# Editing a minibinder against an SH3 domain-containing protein

The target is an SH3 domain-containing protein from Enterobacterales, and the sequence used here may be just one domain of it.

Target sequence: MRLILFLSFLVSSFLSWGECSDINISAEQKQSLNSTAESNYIVKYKSRVYFYSAPDEMCRIKNIFIIKNDVVSIYAEYKGFSSVMFFRKNGDPVSGWIHSDSIEPIGTGVGPKE

The binder is a 78-residue miniprotein, with two helices joined by a long loop.

Starting binder sequence: SELLAAYQAELARLKEEFIYYRRFIRRANEEAVAKLPGPVRAGDPSPPPPPELVEATREFPRYFREIVETREKIEALQ

Folding the sequences together gives this model.
């Protein structure tokens, strides 16, 4: 049983494609996962905040962005990027890395907003 | 202990599932936006998602919640 699970795990690791895919896989091994299940943040930047396919400036996903006051859930951090999920009004998720500096925690009025 | 080892194995499994669904959602997003003529705001109205993305949306938060819970169980044993 354990040997079969290890073989399945190893086979899955061979599905990596391209440079940004490799960067993301490496980040997934090194990222700091959040300690809480629900961590909501709000976009504070006044300019467009783009998503990245990996936590690297070269890996920006074109054609999709969030703006000031948009809300995201964060799940992990690595090298100045936060792994986030943005939920559209219809419930569709948008997943990616964004610059950690673009967001701040949503508090109950006591957060670091100041 | 045998209990600690069991929780550690479960945590590793949950992390693999979480990572799988996060990659799946990201790939679906990348494919959808690659077809757009220019940048759009994520919050603007969009077509309904394909069924497989709806399922991934349901599973992804569950796996992360279970990761947090399993980590707490491990810490309680240490």
């Amino acid at each position: 049983m354990r040997l079969i699970l290890f073989l399945s795990f190893l086979v899955s690791s061979f599905l990596s494609w391209g440079e940004c895919s490799d960067i993301n896989i490496s980040a997934e091994q090194k990222q700091s996962l959040n300690s809480t299940a629900e961590s909501n943040y709000i976009v504070k930047y006044k300019s467009r905040v783009y998503f990245y396919s990996a936590p690297d400036e070269m890996c920006r996903i074109k054609n999709i962005f969030i703006i000031k006051n948009d809300v995201v859930s964060i799940y992990a951090e690595y090298k100045g990027f936060s792994s986030v999920m943005f939920f559209r009004k219809n419930g569709d998720p948008v997943s990616g890395w964004i610059h950690s500096d673009s967001i701040e925690p949503i508090g109950t009025g006591v957060g670091p907003k100041e | 202990s045998e209990l600690l080892a069991a929780y550690q194995a479960e945590l590793a499994r949950l992390k693999e599932e979480f990572i799988y669904y996060r990659r799946f959602i990201r790939r679906a997003n990348e494919e959808a936006v690659a077809k757009l003529p220019g940048p759009v705001r994520a919050g603007d109205p969009s077509p309904p998602p394909p069924p497989e993305l709806v399922e991934a949306t349901r599973e992804f938060p569950r796996y992360f919640r279970e990761i947090v819970e399993t980590r707490e169980k491990i810490e309680a044993l240490q």

The site on the target takes in a helical stretch around E28, the loop from L33 to A37, another loop from I61 to I67, and strands carrying Y75, M85, F87 and P93 to W97. Every structure and outcome below is a model's prediction, plausible but untested by experiment. Each variant is made from the best design so far, called the reference, and compared with it.

## 1. F64Y

F64Y gives a large predicted loss. In the binder's second helix, F64 lies against target N34, A37 and Y75. Tyrosine keeps only Y75, and binder K15, I19 and R65 lose their contacts too. The added hydroxyl probably fits poorly in this snug spot and shifts the binder.

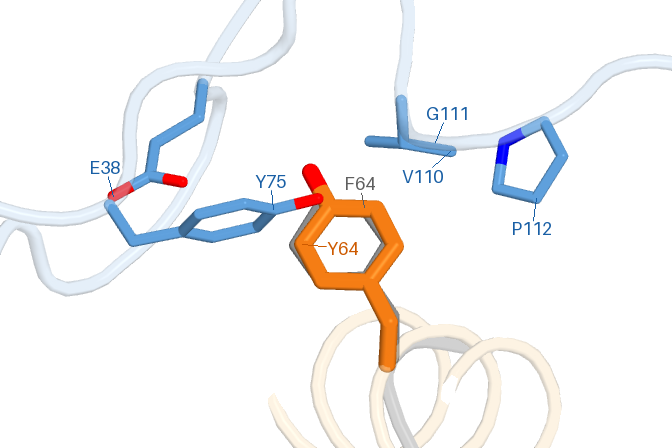
F64Y near target E38, Y75 and V110 to P112, with the old binder laid onto the new pose, the old side chain gray, the new one orange and target residues blue. These views use one predicted model apiece and draw its polar contacts as dashes; a bond that most other predictions lack is treated as absent in the text.

## 2. A42F/G43V

With A42F/G43V, predicted binding is essentially unchanged, and the reference stays. Binder A42, in the loop, touches target I64 and F86 and makes backbone hydrogen bonds to F65 and R88. Phenylalanine gives up those bonds and I64 to lie against target F86, R88 and V94, while position 43 remains marginal. New packing may roughly offset lost hydrogen bonding.

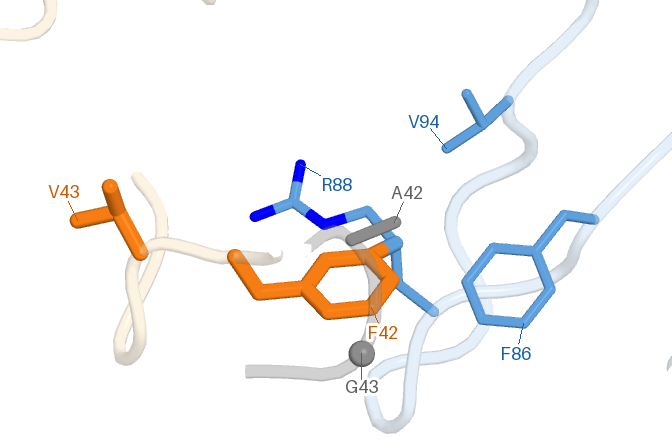
A42F/G43V beside target F86, R88 and V94, with the old binder laid onto the new pose.

## 3. R71V

The predicted effect of R71V is negative. From the second helix, binder R71 hydrogen-bonds to the backbone of target N34. Valine is short, has no side-chain donor and makes no lasting contact. Binder F64 and R65 also leave target A37, suggesting that the arginine helps hold the helix against this loop.

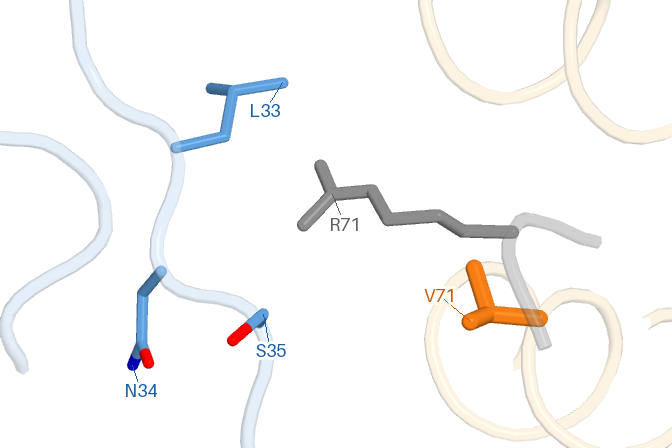
R71V facing target L33, N34 and S35.

## 4. T57N

T57N weakens predicted binding. Both threonine and asparagine touch target P93 from the second helix, but in the variant binder N29 loses its hydrogen bond to the backbone of target S95. Threonine's methyl group may suit the proline ring better than an amide does.

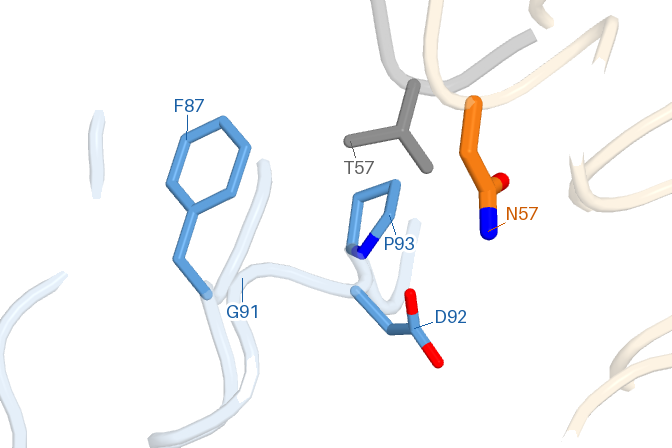
T57N near target F87, D92 and P93.

## 5. F64L

Predicted binding is much weaker with F64L. Like tyrosine, leucine keeps target Y75 but loses N34 and A37, and binder R65 again leaves A37. Being hydrophobic is apparently not enough: the flat phenyl ring seems to span Y75 and the target loop in a way that a branched chain cannot.

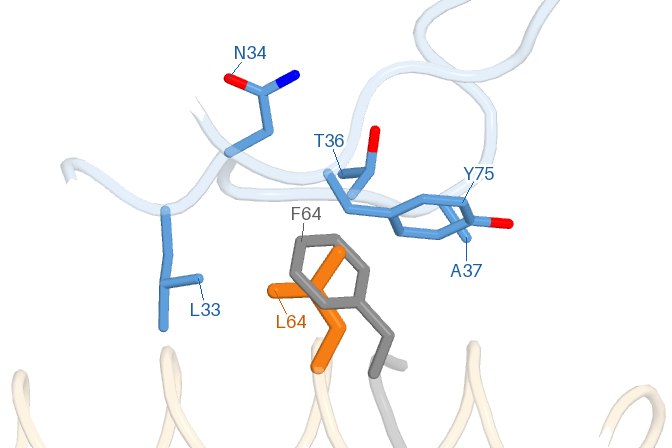
F64L between target Y75 and the loop bearing L33, N34 and A37.

## 6. L36M/R71H

L36M/R71H has a strongly negative predicted effect. Position 36, in the binder loop, only grazes target N63 before and after. Histidine at 71 rests against target S35 instead of bonding to the N34 backbone, and binder F64 and R65 lose target A37. The echo of R71V makes position 71 a suspect, but the methionine's share cannot be separated out.

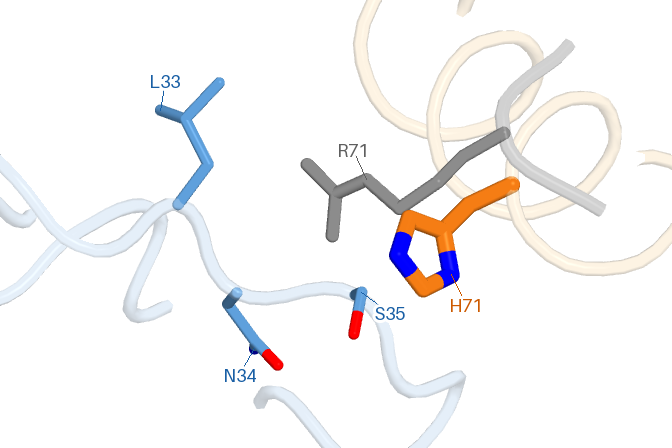
R71H beside target L33, N34 and S35.

## 7. R22S

R22S brings a predicted gain and becomes the reference. Binder R22, in the first helix, forms a salt bridge with target E28 and hydrogen bonds to Q31 and S83, whereas serine merely brushes S95.

The explanation seems to lie with the neighbours. Binder R26, a turn further along, leaves target S53 and now hydrogen-bonds to N24 and S83, while binder F18 picks up target L33. Removing one well-connected arginine probably lets another settle into a better position.

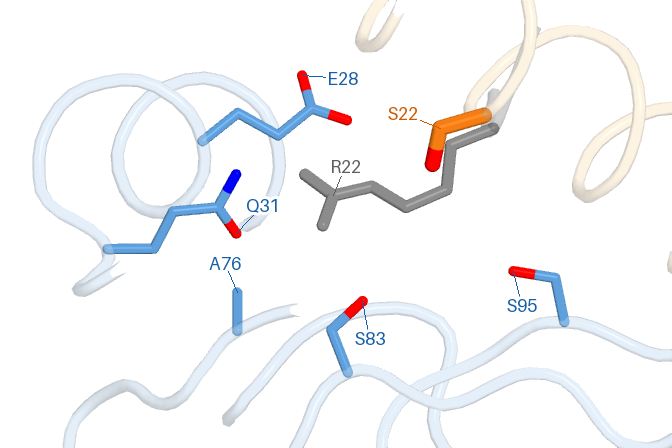
R22S among target E28, Q31, S83 and S95.

## 8. R41H/P50S

Predicted binding is stronger with R41H/P50S, and both edits are carried forward. In the binder loop, R41 lies along target F65 and I67 and forms a salt bridge with D70. Histidine keeps F65 and I67, adds I66 and meets D70 with a hydrogen bond, so its compact ring may fit this surface more closely. Position 50 has no stable target contact either way, but replacing a proline could alter the loop, and neither edit can take sole credit.

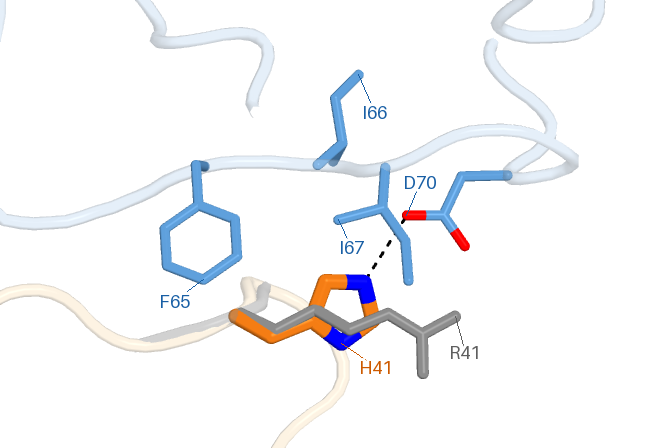
R41H against target F65, I66, I67 and D70.

## 9. N29E

N29E produces a predicted loss. Binder N29, in the first helix, hydrogen-bonds to the backbone of target P93 and S95 and touches V94. Glutamate keeps only V94, and binder R26 loses its bonds to target S83 and S95. An amide can both donate and accept hydrogen bonds, which likely suits this strand edge better than a longer side chain that only accepts.

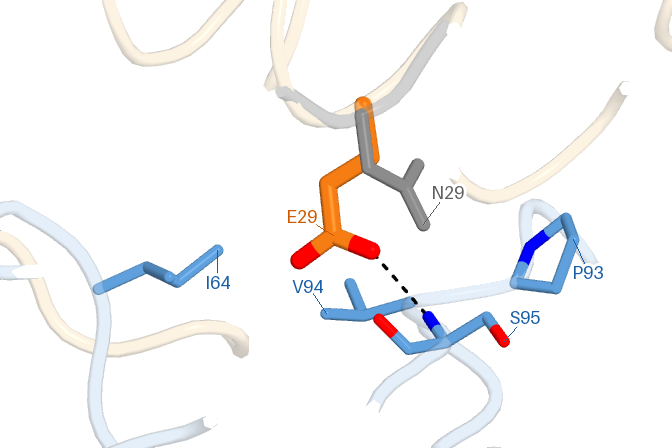
N29E alongside target P93, V94 and S95.

## 10. F64A

For F64A, the predicted loss is large. In the current reference, F64 touches target L33, N34, A37 and Y75, and alanine retains only Y75. Binder R65 loses target A37 and binder R71 its bond to N34. All the replacements tried here give up the target loop, which argues that phenylalanine's particular shape seats the helix against it.

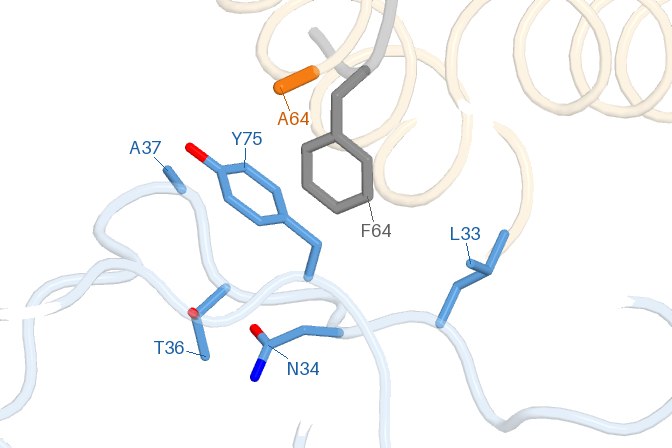
F64A near target L33, N34, A37 and Y75.

## 11. E30L/G38L

The predicted effect of E30L/G38L is negative. Binder E30, in the first helix, hardly reaches target S53 and I61, and leucine makes firmer contact with I61. Loop position 38 stays at the fringe of target N63, but binder L36 and S46 lose their packing against target N63 and R88. Losing a flexible glycine might disturb the loop, although either edit could be responsible.

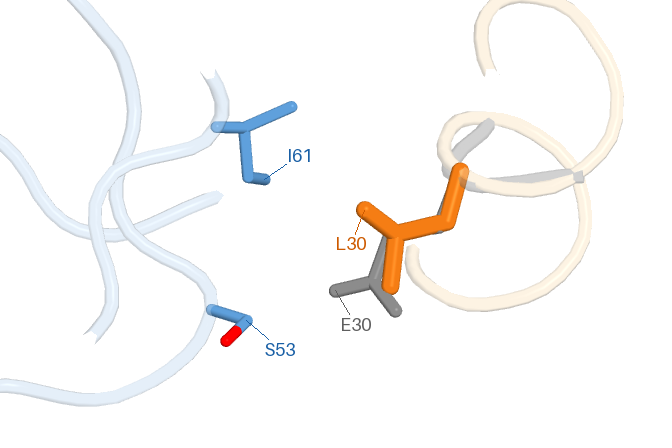
E30L near target S53 and I61, with the old binder laid onto the new pose.

## 12. V68T

V68T makes predicted binding far weaker. Binder V68, in the second helix, sits against target S35 and T36. Threonine has nearly the same shape, but exchanges that packing for a hydrogen bond to the S35 backbone. Farther away, binder R26 loses target G96 and W97. The hydroxyl may cost more to bury than its bond repays, though the contacts do not fully explain so large an effect.

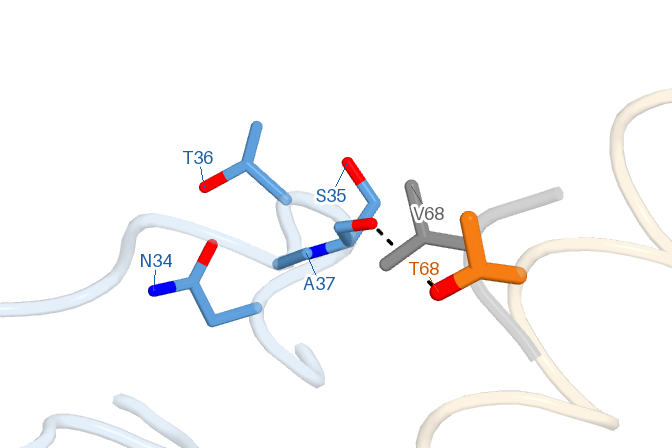
V68T against target N34, S35, T36 and A37.

## 13. P39F

Predicted binding weakens with P39F. Binder P39, in the loop, touches target N63 and F65, and phenylalanine keeps both and adds Y50. However, the backbones of binder V33 and L36 lose their hydrogen bonds to target N63. Proline's rigidity probably shapes the loop for those bonds, which seems to matter more than extra aromatic contact.

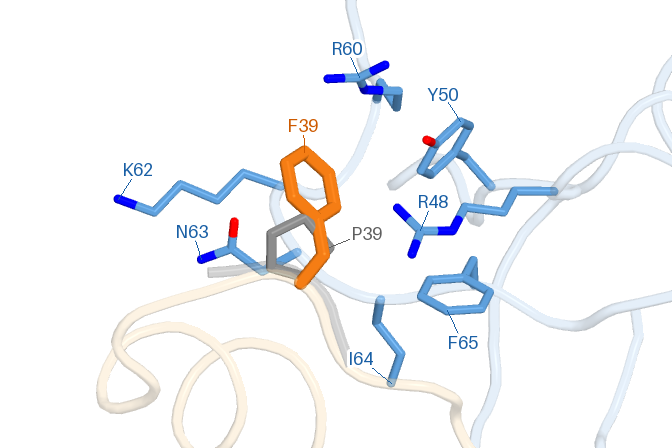
P39F near target Y50, N63 and F65.

## 14. R26L

R26L is a predicted loss. Binder R26 by now hydrogen-bonds to target N24, S83 and S95 and lies along S95, G96 and W97. Leucine manages only contact with S53 and a backbone bond to S95, and binder N29 loses its bonds to the target strand. This spot appears to favor arginine's long reach and polar tip, consistent with the rearrangement after R22S.

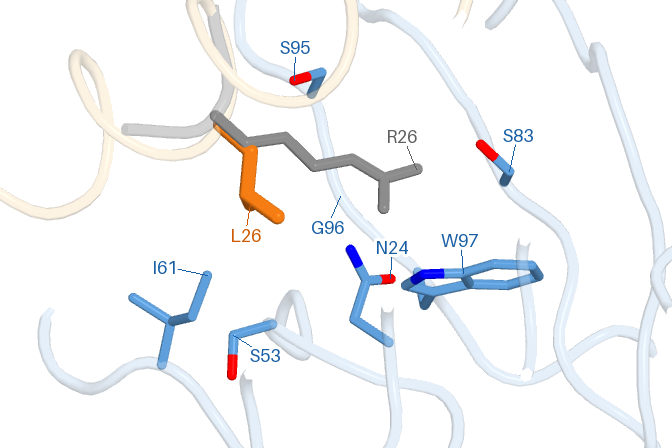
R26L among target N24, S53, S83 and S95 to W97.

## 15. F18E/I19A

With F18E/I19A, the predicted effect is sharply negative. In the first helix, binder F18 touches target L33 and Y75, and binder I19 touches target E28. Neither replacement holds a contact. A carboxylate is a poor partner for leucine and an aromatic ring, and alanine is probably too short to reach E28, but the loss cannot be divided between them.

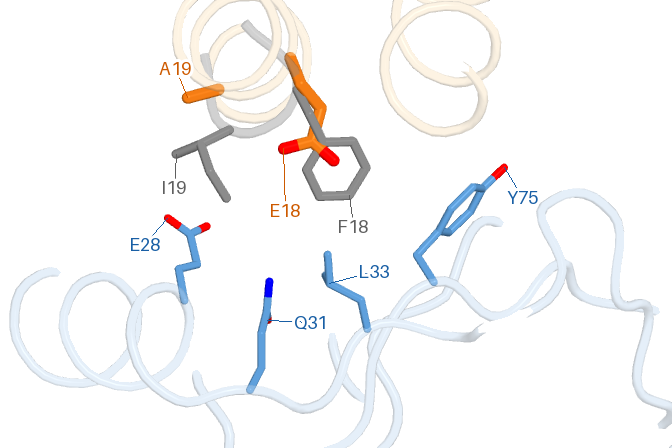
F18E/I19A facing target E28, Q31, L33 and Y75.

## 16. L36Q

L36Q leads to weaker predicted binding. In this reference, binder L36 both rests against target N63 and bonds to it through the backbone, while glutamine scarcely makes contact. Leucine may help position this part of the binder loop, so that changing the side chain costs a backbone bond as well.

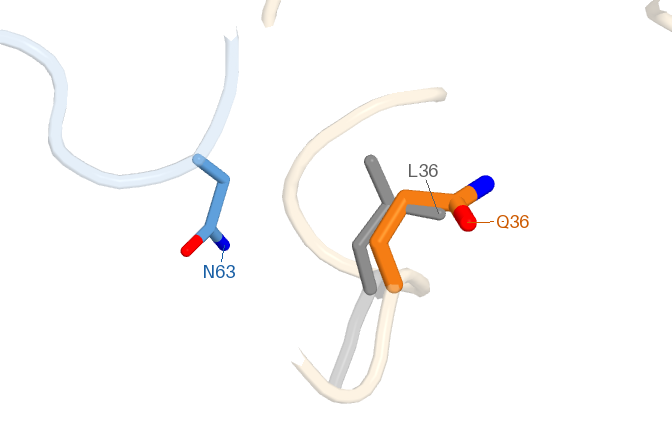
L36Q beside target N63.

## 17. H41N

H41N has a negative predicted effect. Asparagine keeps target F65 but loses the histidine's contacts with I66 and I67 and its hydrogen bond to D70. Arginine and histidine both reach I67 and D70, so asparagine is probably too small. This supports a role for histidine without settling what P50S contributed earlier.

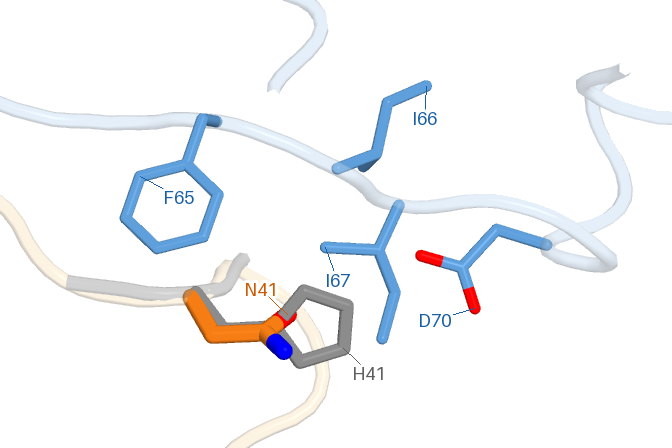
H41N near target F65, I66, I67 and D70.

## 18. P61L

P61L strengthens predicted binding and becomes the reference. Binder P61, in the second helix, has no persistent target contact, whereas leucine reaches the rings of target Y75 and F87. Binder S46 also gains hydrogen bonds to target R88 and N90, although binder F18 and R65 lose target Y75 and A37, respectively. Leucine likely helps by covering an aromatic patch, and removing a proline may also steady the helix.

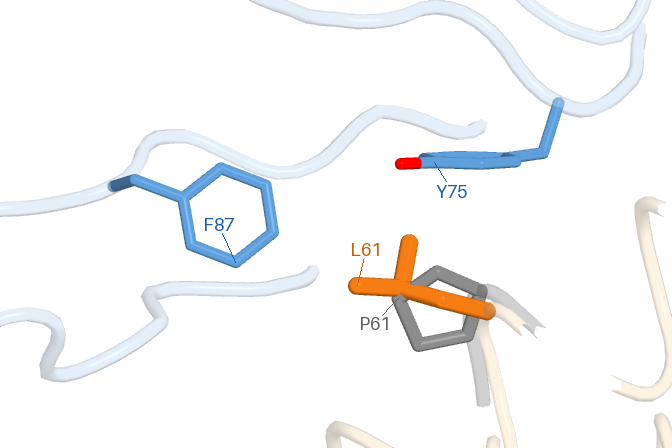
P61L next to target Y75 and F87.

## 19. I19R

I19R leaves predicted binding about the same and is not kept. Like isoleucine, arginine lies against target E28, and it adds hydrogen bonds to the E28 backbone and to Q29. These may be too exposed to water to offer a net benefit.

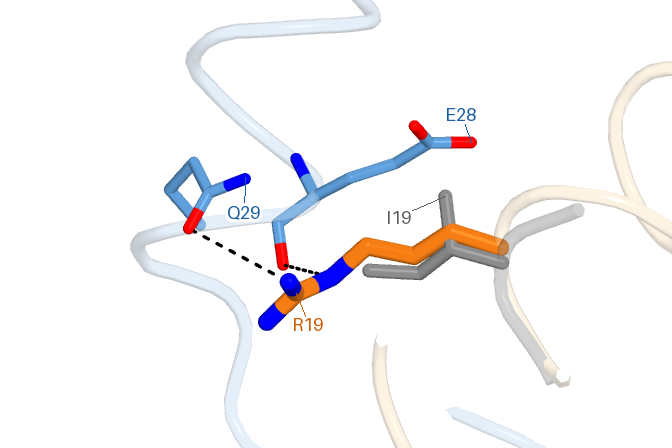
I19R beside target E28 and Q29.

## The resulting design

The best design overall is R22S/R41H/P50S/P61L. Its predicted binding is much stronger than that of the starting binder, and its interface is modelled with confidence.

Final binder sequence: SELLAAYQAELARLKEEFIYYSRFIRRANEEAVAKLPGPVHAGDPSPPPSPELVEATREFLRYFREIVETREKIEALQ

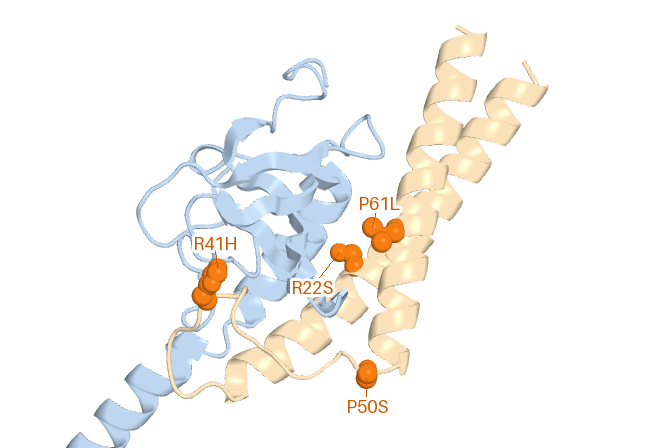
The final complex, with the target pale blue, the binder pale orange and the side chains that differ from the start shown as orange spheres.

## What this target wants from a binder

In the binder's second helix, the predictions favor a nonpolar face over target Y75, F87 and the L33 to A37 loop. That means phenylalanine at 64, leucine at 61 and valine at 68, with threonine at 57 against target P93 and arginine at 71 to reach the target loop's backbone. Positions 64 and 68 are especially sensitive, and even a new hydroxyl at either brings a large predicted loss.

In the first helix, they favor arginine at 26 and asparagine at 29 for hydrogen bonding around target S83 and P93 to S95, with a small residue at 22 apparently leaving room. F18 and I19 are best not stripped away together, though 19 tolerates arginine.

In the binder loop, they favor leucine at 36 and proline at 39, which seem to support backbone bonds to target N63. Histidine at 41, introduced together with serine at 50, both covers target F65 to I67 and bonds to D70.

The predictions argue against putting polar groups into the close nonpolar contacts, trading the hydrogen-bonding arginines at 26 and 71 for aliphatic residues, and adding bulk to the loop at the expense of backbone bonds. A new contact is best judged by what happens to its neighbours.